Scientist: The target is the EXLDI protein from Actinomycetes, possibly just one domain of it.

Target sequence: MCITMLIVMATRNVYVSDDDAELFSEAAELGGGLSPAVASGLRLFVEAKHRESAGLARVELDVDEGGVTVTKRFLGRRLLKHRQQSEQHLVVTEIFETARQQFAVYVRNIPTWTFTGLRSDGAGWGPADYEAVVRSLRIFPTSEDLKGVLTTEQWAAFERASEGQLVEDLDI

Starting binder: GIDVEVIVDGNAAGMDARVRIYIRVNGRWLPILTPREAEKDTEDLLDVAKTEEDRRALREILRAVRRARRELRRAAQ

Structure prediction before any mutation:
Amino acid sequence: MCITMLIVMATRNVYVSDDDAELFSEAAELGGGLSPAVASGLRLFVEAKHRESAGLARVELDVDEGGVTVTKRFLGRRLLKHRQQSEQHLVVTEIFETARQQFAVYVRNIPTWTFTGLRSDGAGWGPADYEAVVRSLRIFPTSEDLKGVLTTEQWAAFERASEGQLVEDLDI
Amino acid sequence: GIDVEVIVDGNAAGMDARVRIYIRVNGRWLPILTPREAEKDTEDLLDVAKTEEDRRALREILRAVRRARRELRRAAQ
């Protein structure tokens, strides 16, 4: 079976095998015609291929909410990982661009105590001392919403990352 | 030397997502973490460590945490 699709400047033919005949009939019925069904399917396919080439992956993050650790999952790519060390903490900020073109900012506040140094009073951390490292995730609809939460240095790095200036593609 | 001990505490019946890792270094306890947190935070601390002594300790901790996570995955199969 040969199905002709008419596009602006050209007609294109698609051979439909016997194995696929029922699929094409069902798609045409569901899509209000074969041409719109095929166009919808191709758009989804092209979008999926673009997502794959854009480096989108499944991201899983542990977030502290009300004393409970919750795992959050989304499709995205990491644009920036920034570390800021103080005397007692390492603050790690990771910014992701999600598949819906939003921005997820994940912040971890990690104690930096040395392995011979402990709490200031000399006591060790015991099994009963459940202090969760604060881990937060905030979602921002646009990159401009990030300006209020990023330092000037982080913002400059984010802009370079958004323009692909912090990522090198290797043909290996 | 540096003595590192990793203890895994979790519900064996369900492999509860509330599994906790307790790390003891030279007789002292570190903060209590989930397995993912223990590995991720240790990696980030190692990346910024300034002395070879701290790096050596963090490598030992990271090795122990990774071993524990492998054992947890095998037990969950």

Colleague: All structures and binding effects here come from computational prediction, not laboratory measurement.

Scientist: Does predicted binding go up, down or stay flat with the binder replacements Y22L and D44S?

Colleague: Down, sharply. Y22, in the binder's second strand, rests against the target's P127 and Y130. D44, in the first helix, forms salt bridges with the target's K81, R83 and R108. The variant cannot be placed reliably. Serine has no charge to offer that basic cluster, though losing the tyrosine ring may also matter.

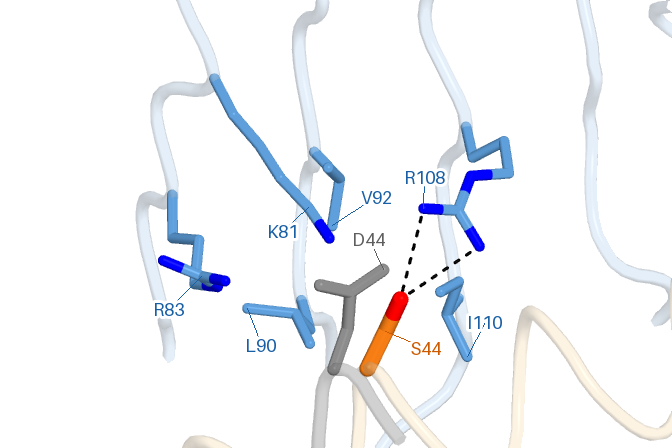
D44S near the target's K81, R83 and R108, with the old side chain gray, the new one orange and target residues blue. Only one of the repeated predictions is pictured each time, with dashes for its possible hydrogen bonds; the description keeps to bonds found in a majority of the models.

Scientist: Is G14A predicted to improve on the running best?

Colleague: No, it is roughly equal, so the starting design stays. Neither glycine nor alanine at this binder loop position holds a steady contact with the target.

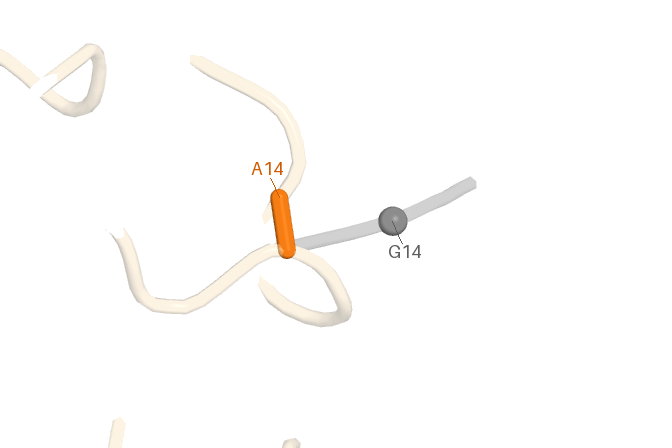
G14A, with the old binder laid onto the new pose and no target residue close enough to draw.

Scientist: Would you expect V48H with L58M to destabilise the complex?

Colleague: Yes, the prediction is worse. V48 in the binder's first helix touches the target's L90, and L58 in the second touches its F115. The variant's placement is uncertain. A polar histidine may suit leucine poorly, but methionine could share the blame.

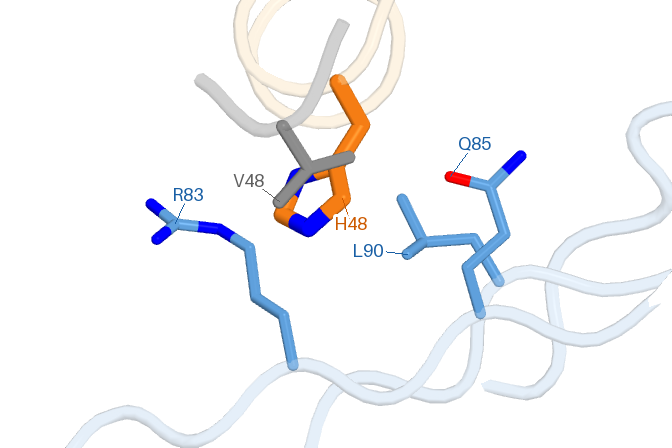
V48H beside the target's R83, Q85 and L90.

Scientist: Up, down or flat for D44L with A57F?

Colleague: Far down, with no dependable arrangement predicted. Leucine cannot make the binder's salt bridges from position 44, while A57, in the second helix, has no steady target contact to lose. I suspect the missing charge, although the bulky phenylalanine could also interfere.

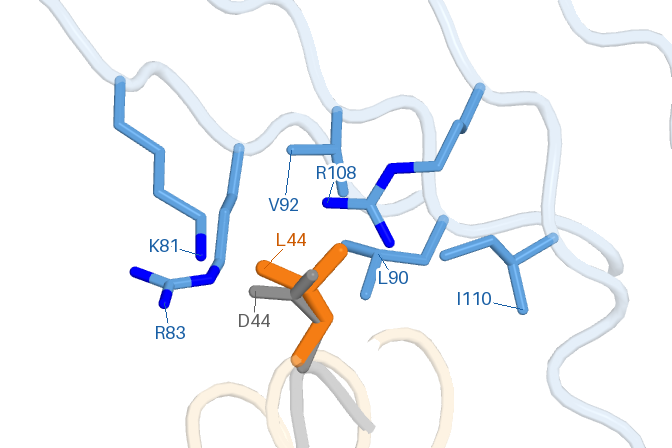
D44L laid onto the earlier design's pose, near the target's K81, R83 and R108.

Scientist: Does P31A with D44N beat the running best?

Colleague: No, it is a predicted step backward, and the binding mode is unclear. The binder's loop residue P31 lies against the target's W113 and W125, and alanine would loosen that loop. Asparagine keeps roughly the shape of D44 without its charge, hinting that shape alone is insufficient, but the effects are entangled.

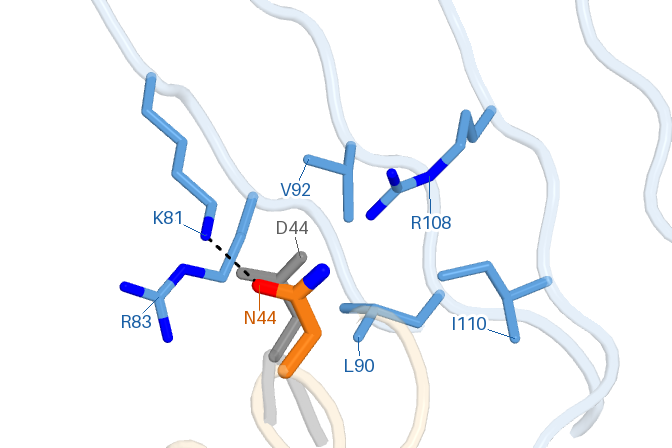
D44N among the target's K81, R83, V92 and R108.

Scientist: Should K40N destabilise the complex?

Colleague: No, predicted stability is about the same. K40, in the binder's first helix, pairs with the target's E94 but sits near its positively charged R108. Asparagine only grazes R108, so losing both an attraction and a repulsion may balance out. The starting design remains the running best.

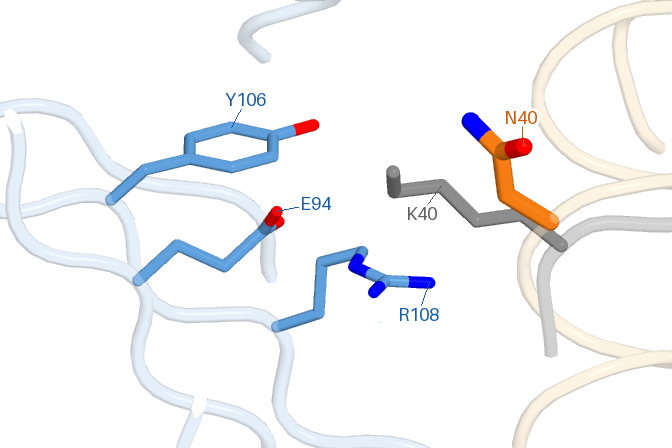
K40N near the target's E94, Y106 and R108.

Scientist: Which way does K40R with A57E move binding?

Colleague: The prediction is flat. The binder's R40 lies against the target's R108 without the bridge to its E94, and E57 gains a contact with the target's L118. That bridge again looks dispensable. Neither replacement is kept.

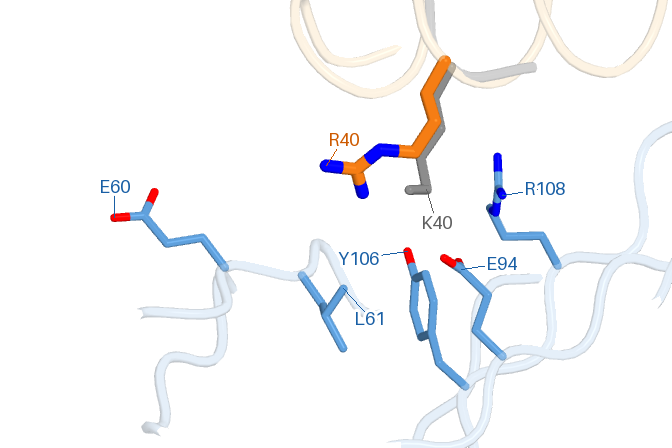
K40R near the target's E94, Y106 and R108.

Scientist: Are E37N, K40N and L72I together an improvement?

Colleague: Yes, a predicted improvement, and all three enter the running best. E37, in the binder's first helix, bridges to the target's R135 but lies near its acidic D62 and D64. Asparagine still touches R135 without that repulsion. N40 again brushes R108, and position 72 in the second helix has no steady contact before or after. The binder's L58 and I61 now meet the target's W113, which P31 leaves. Since K40N alone changes little, charge relief at 37 is a plausible cause, though unproven.

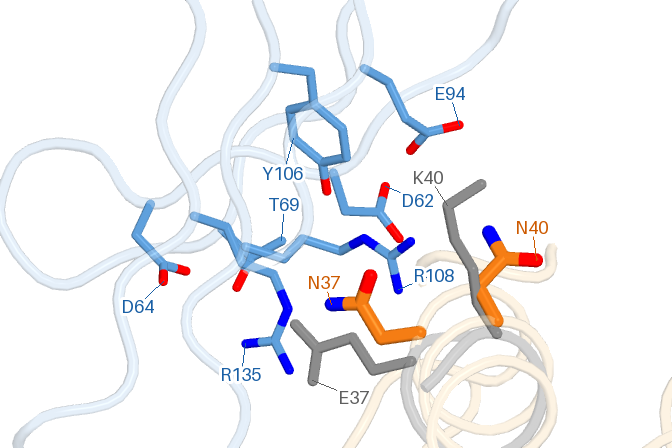
E37N and K40N near the target's D62, D64, R108 and R135.

Scientist: Would N37S, N40Q and E52P make the complex less stable?

Colleague: Yes, it is predicted to be less stable. The binder's S37 trades contact with the target's R135 for a hydrogen bond to its D62, and Q40 only skims its Y106 and R108. Position 52 makes no steady contact either way, but proline could disturb the second helix. The cause is unresolved.

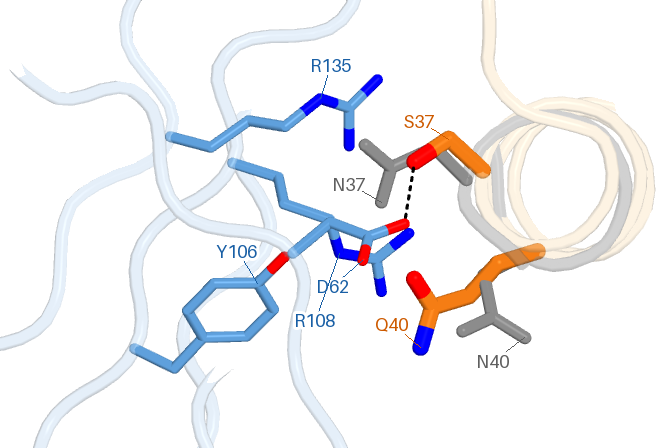
N37S and N40Q near the target's D62, Y106, R108 and R135.

Scientist: Up, down or flat with P31V and N37Q?

Colleague: Steeply down in the prediction. The binder's P31 now rests on the target's Y130, which valine hardly reaches. The longer Q37 keeps the target's R135 and adds its D62. Losing proline's packing and rigidity may be costly, but glutamine cannot be cleared.

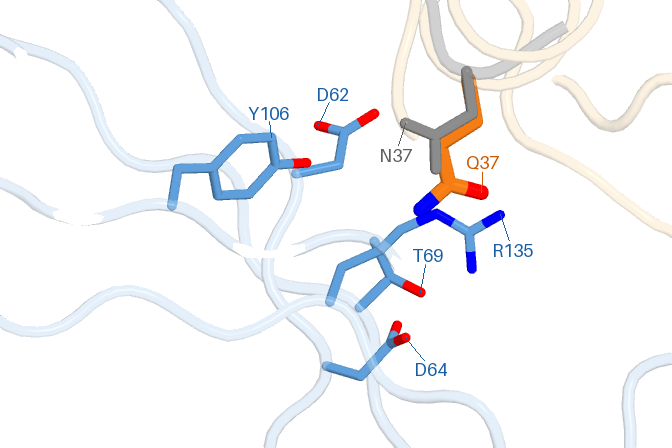
N37Q near the target's D62, Y106 and R135.

Scientist: Does E53A do better than the running best?

Colleague: No, it is computed to be about equal and is not kept. In the binder's second helix, neither glutamate nor alanine here engages the target consistently.

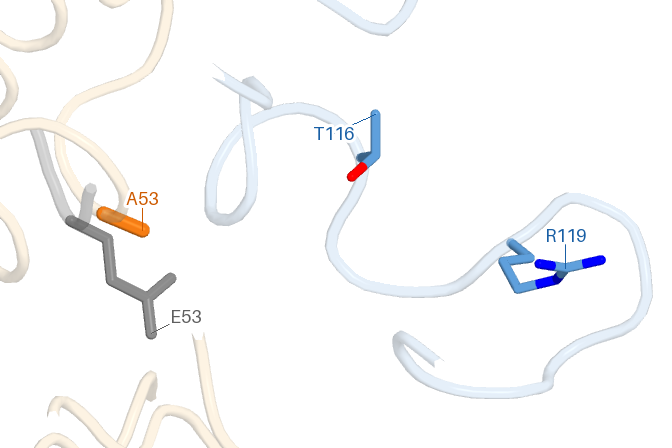
E53A with the target's T116 and R119.

Scientist: Do you expect W29L with D54Y to destabilise the complex?

Colleague: No, it is likely stabilised, and both join the running best. The binder's loop position 29 has no steady contact in the preceding design or this one. D54, in the second helix, hydrogen-bonds to the target's F115 and T116. Tyrosine instead bonds to the backbone of the target's T112 and lies against W113 and T114. An aromatic ring suits a tryptophan neighbour, which may explain the gain, though W29L could contribute.

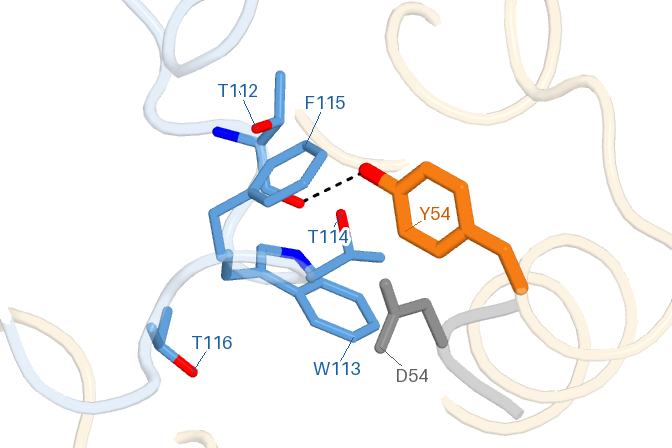
D54Y along the target's T112, W113, T114, F115 and T116.

Scientist: Where does binding go with N40K, L45I and D47E?

Colleague: Far down, and the predicted pose shifts. All three sit in the binder's first helix. K40 regains both the bridge to the target's E94 and the repulsion from its R108. L45 touches the target's L90, I110 and T112, whereas isoleucine keeps only I110 and adds F115. E47 loses aspartate's salt bridge to the target's R83. Lysine at 40 makes little difference earlier, so I suspect the altered fit at 45 or 47.

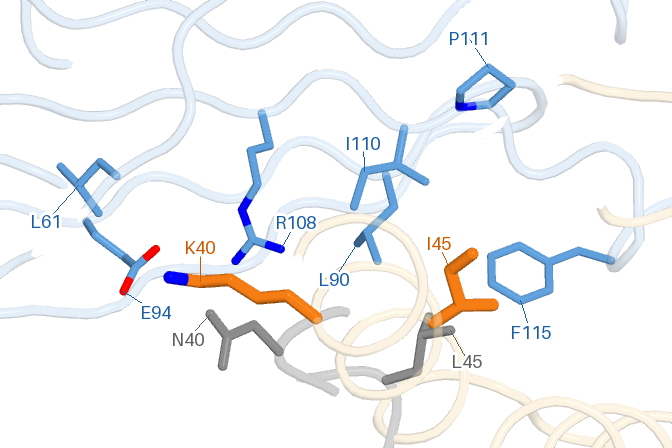
L45I and N40K near the target's L90, E94, R108, I110 and F115.

Scientist: Is L30A with L45M a step forward?

Colleague: No, a large predicted step backward. The binder's loop residue L30 contacts the target's W113, while alanine touches its W125 instead. The binder's L58 also loses W113. M45 keeps leucine's partners, so weaker packing around W113 seems the likelier cause, without excluding methionine.

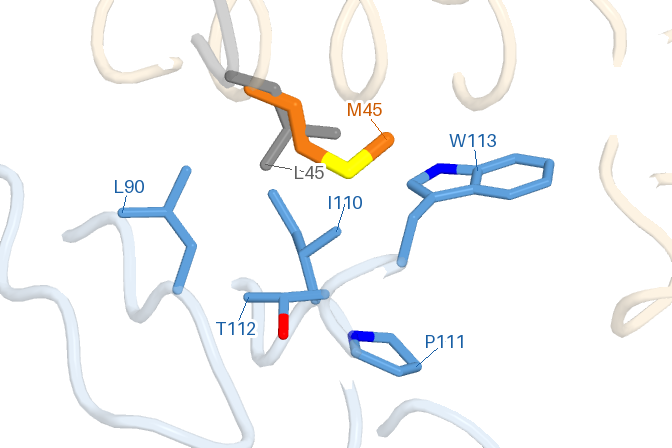
L45M beside the target's L90, I110, T112 and W113.

Scientist: Would V19G, V25Y and N37E destabilise the complex?

Colleague: Yes, severely, according to the prediction. The binder's loop position 19 has no steady contact either way, though glycine could loosen the fold. V25, in the second strand, touches the target's W113, and tyrosine loses that contact. E37 restores the bridge to the target's R135 along with the repulsion from its D62 and D64. Any of these could contribute.

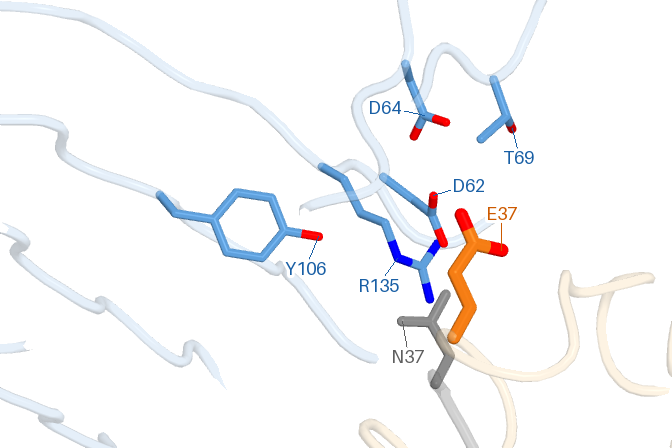
N37E near the target's D62, D64 and R135.

Scientist: Up, down or flat for I61V?

Colleague: Up, in the prediction, and it becomes the running best. Valine in the binder's second helix still touches the target's W113, and the binder's V4 and I23 now reach it too. Removing one methyl group may let the tryptophan settle deeper. The binder's N37 also gains a hydrogen bond to the target's Y106, while Y54 loses its bond to the target's T112.

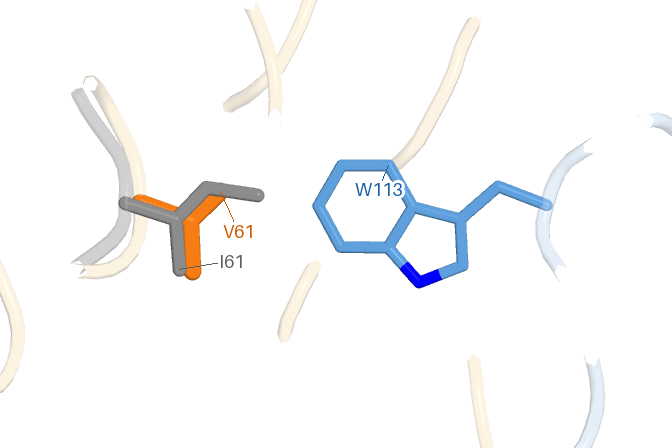
I61V beside the target's W113.

Scientist: Do L30F, R36H and D44N improve on that?

Colleague: No, the prediction is much worse and gives no trustworthy placement. The binder's L30 fits against the target's W113 and W125, where phenylalanine may be too bulky. R36, in the first helix, bridges to the target's E60 and D62, which a shorter, mostly neutral histidine would struggle to do. D44N again removes the charge facing the basic cluster. Their separate effects are unknown.

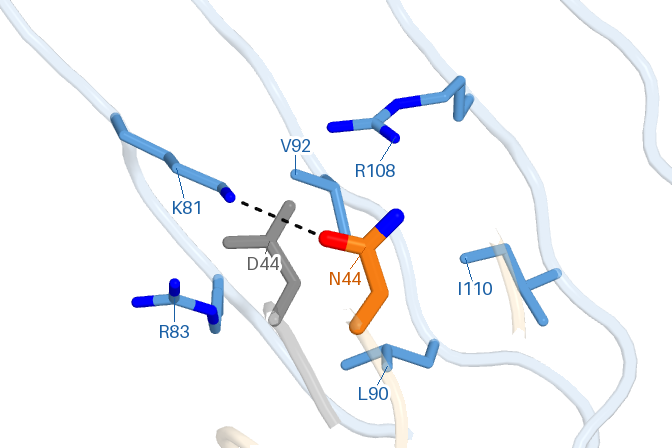
D44N facing the target's K81, R83 and R108.

Scientist: Should D41I destabilise the complex?

Colleague: Yes, greatly, with no convincing pose predicted. D41, in the binder's first helix, bridges to the target's R108 and touches its I110. Isoleucine might suit I110 but cannot pair with arginine. As this replacement comes alone, it directly supports aspartate here.

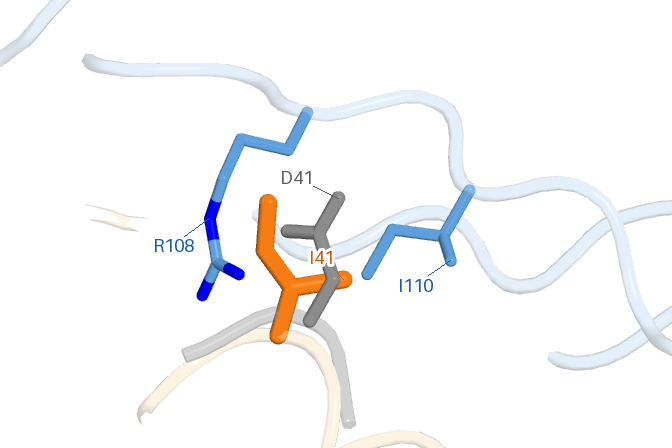
D41I laid onto the earlier design's pose, beside the target's R108 and I110.

Scientist: Which design is best overall?

Colleague: The one carrying W29L, E37N, K40N, D54Y, I61V and L72I. It is predicted to bind far better than the start, with a confidently modelled interface.

Final binder: GIDVEVIVDGNAAGMDARVRIYIRVNGRLLPILTPRNAENDTEDLLDVAKTEEYRRALREVLRAVRRARREIRRAAQ

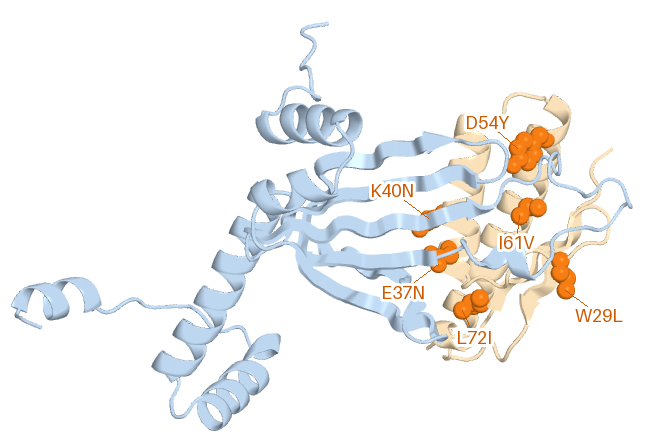
The final complex, with the target pale blue, the binder pale orange and side chains differing from the start as orange spheres.

Scientist: What does this target want from a binder?

Colleague: The predictions favor matched charges along the binder's first helix. D41, D44 and D47 face the target's basic K81, R83 and R108, while R36 pairs with its E60 and D62. Neutral asparagines suit binder positions 37 and 40, where the target presents mixed charges. The binder's L45 and V48 cover the target's L90.

They also favor a snug, largely hydrophobic pocket around the target's W113, formed by the binder's V4, I23, V25, L30, L45, Y54, A57, L58 and V61. Valine does better than isoleucine at 61, and the binder's P31 rests on the target's Y130 nearby.

They argue against removing the binder's charge at 41 or 44, returning an acid to 37, replacing P31, or markedly resizing 25 or 30. Of those warnings, only the one at 41 rests on a lone replacement; the others are inferred from combinations.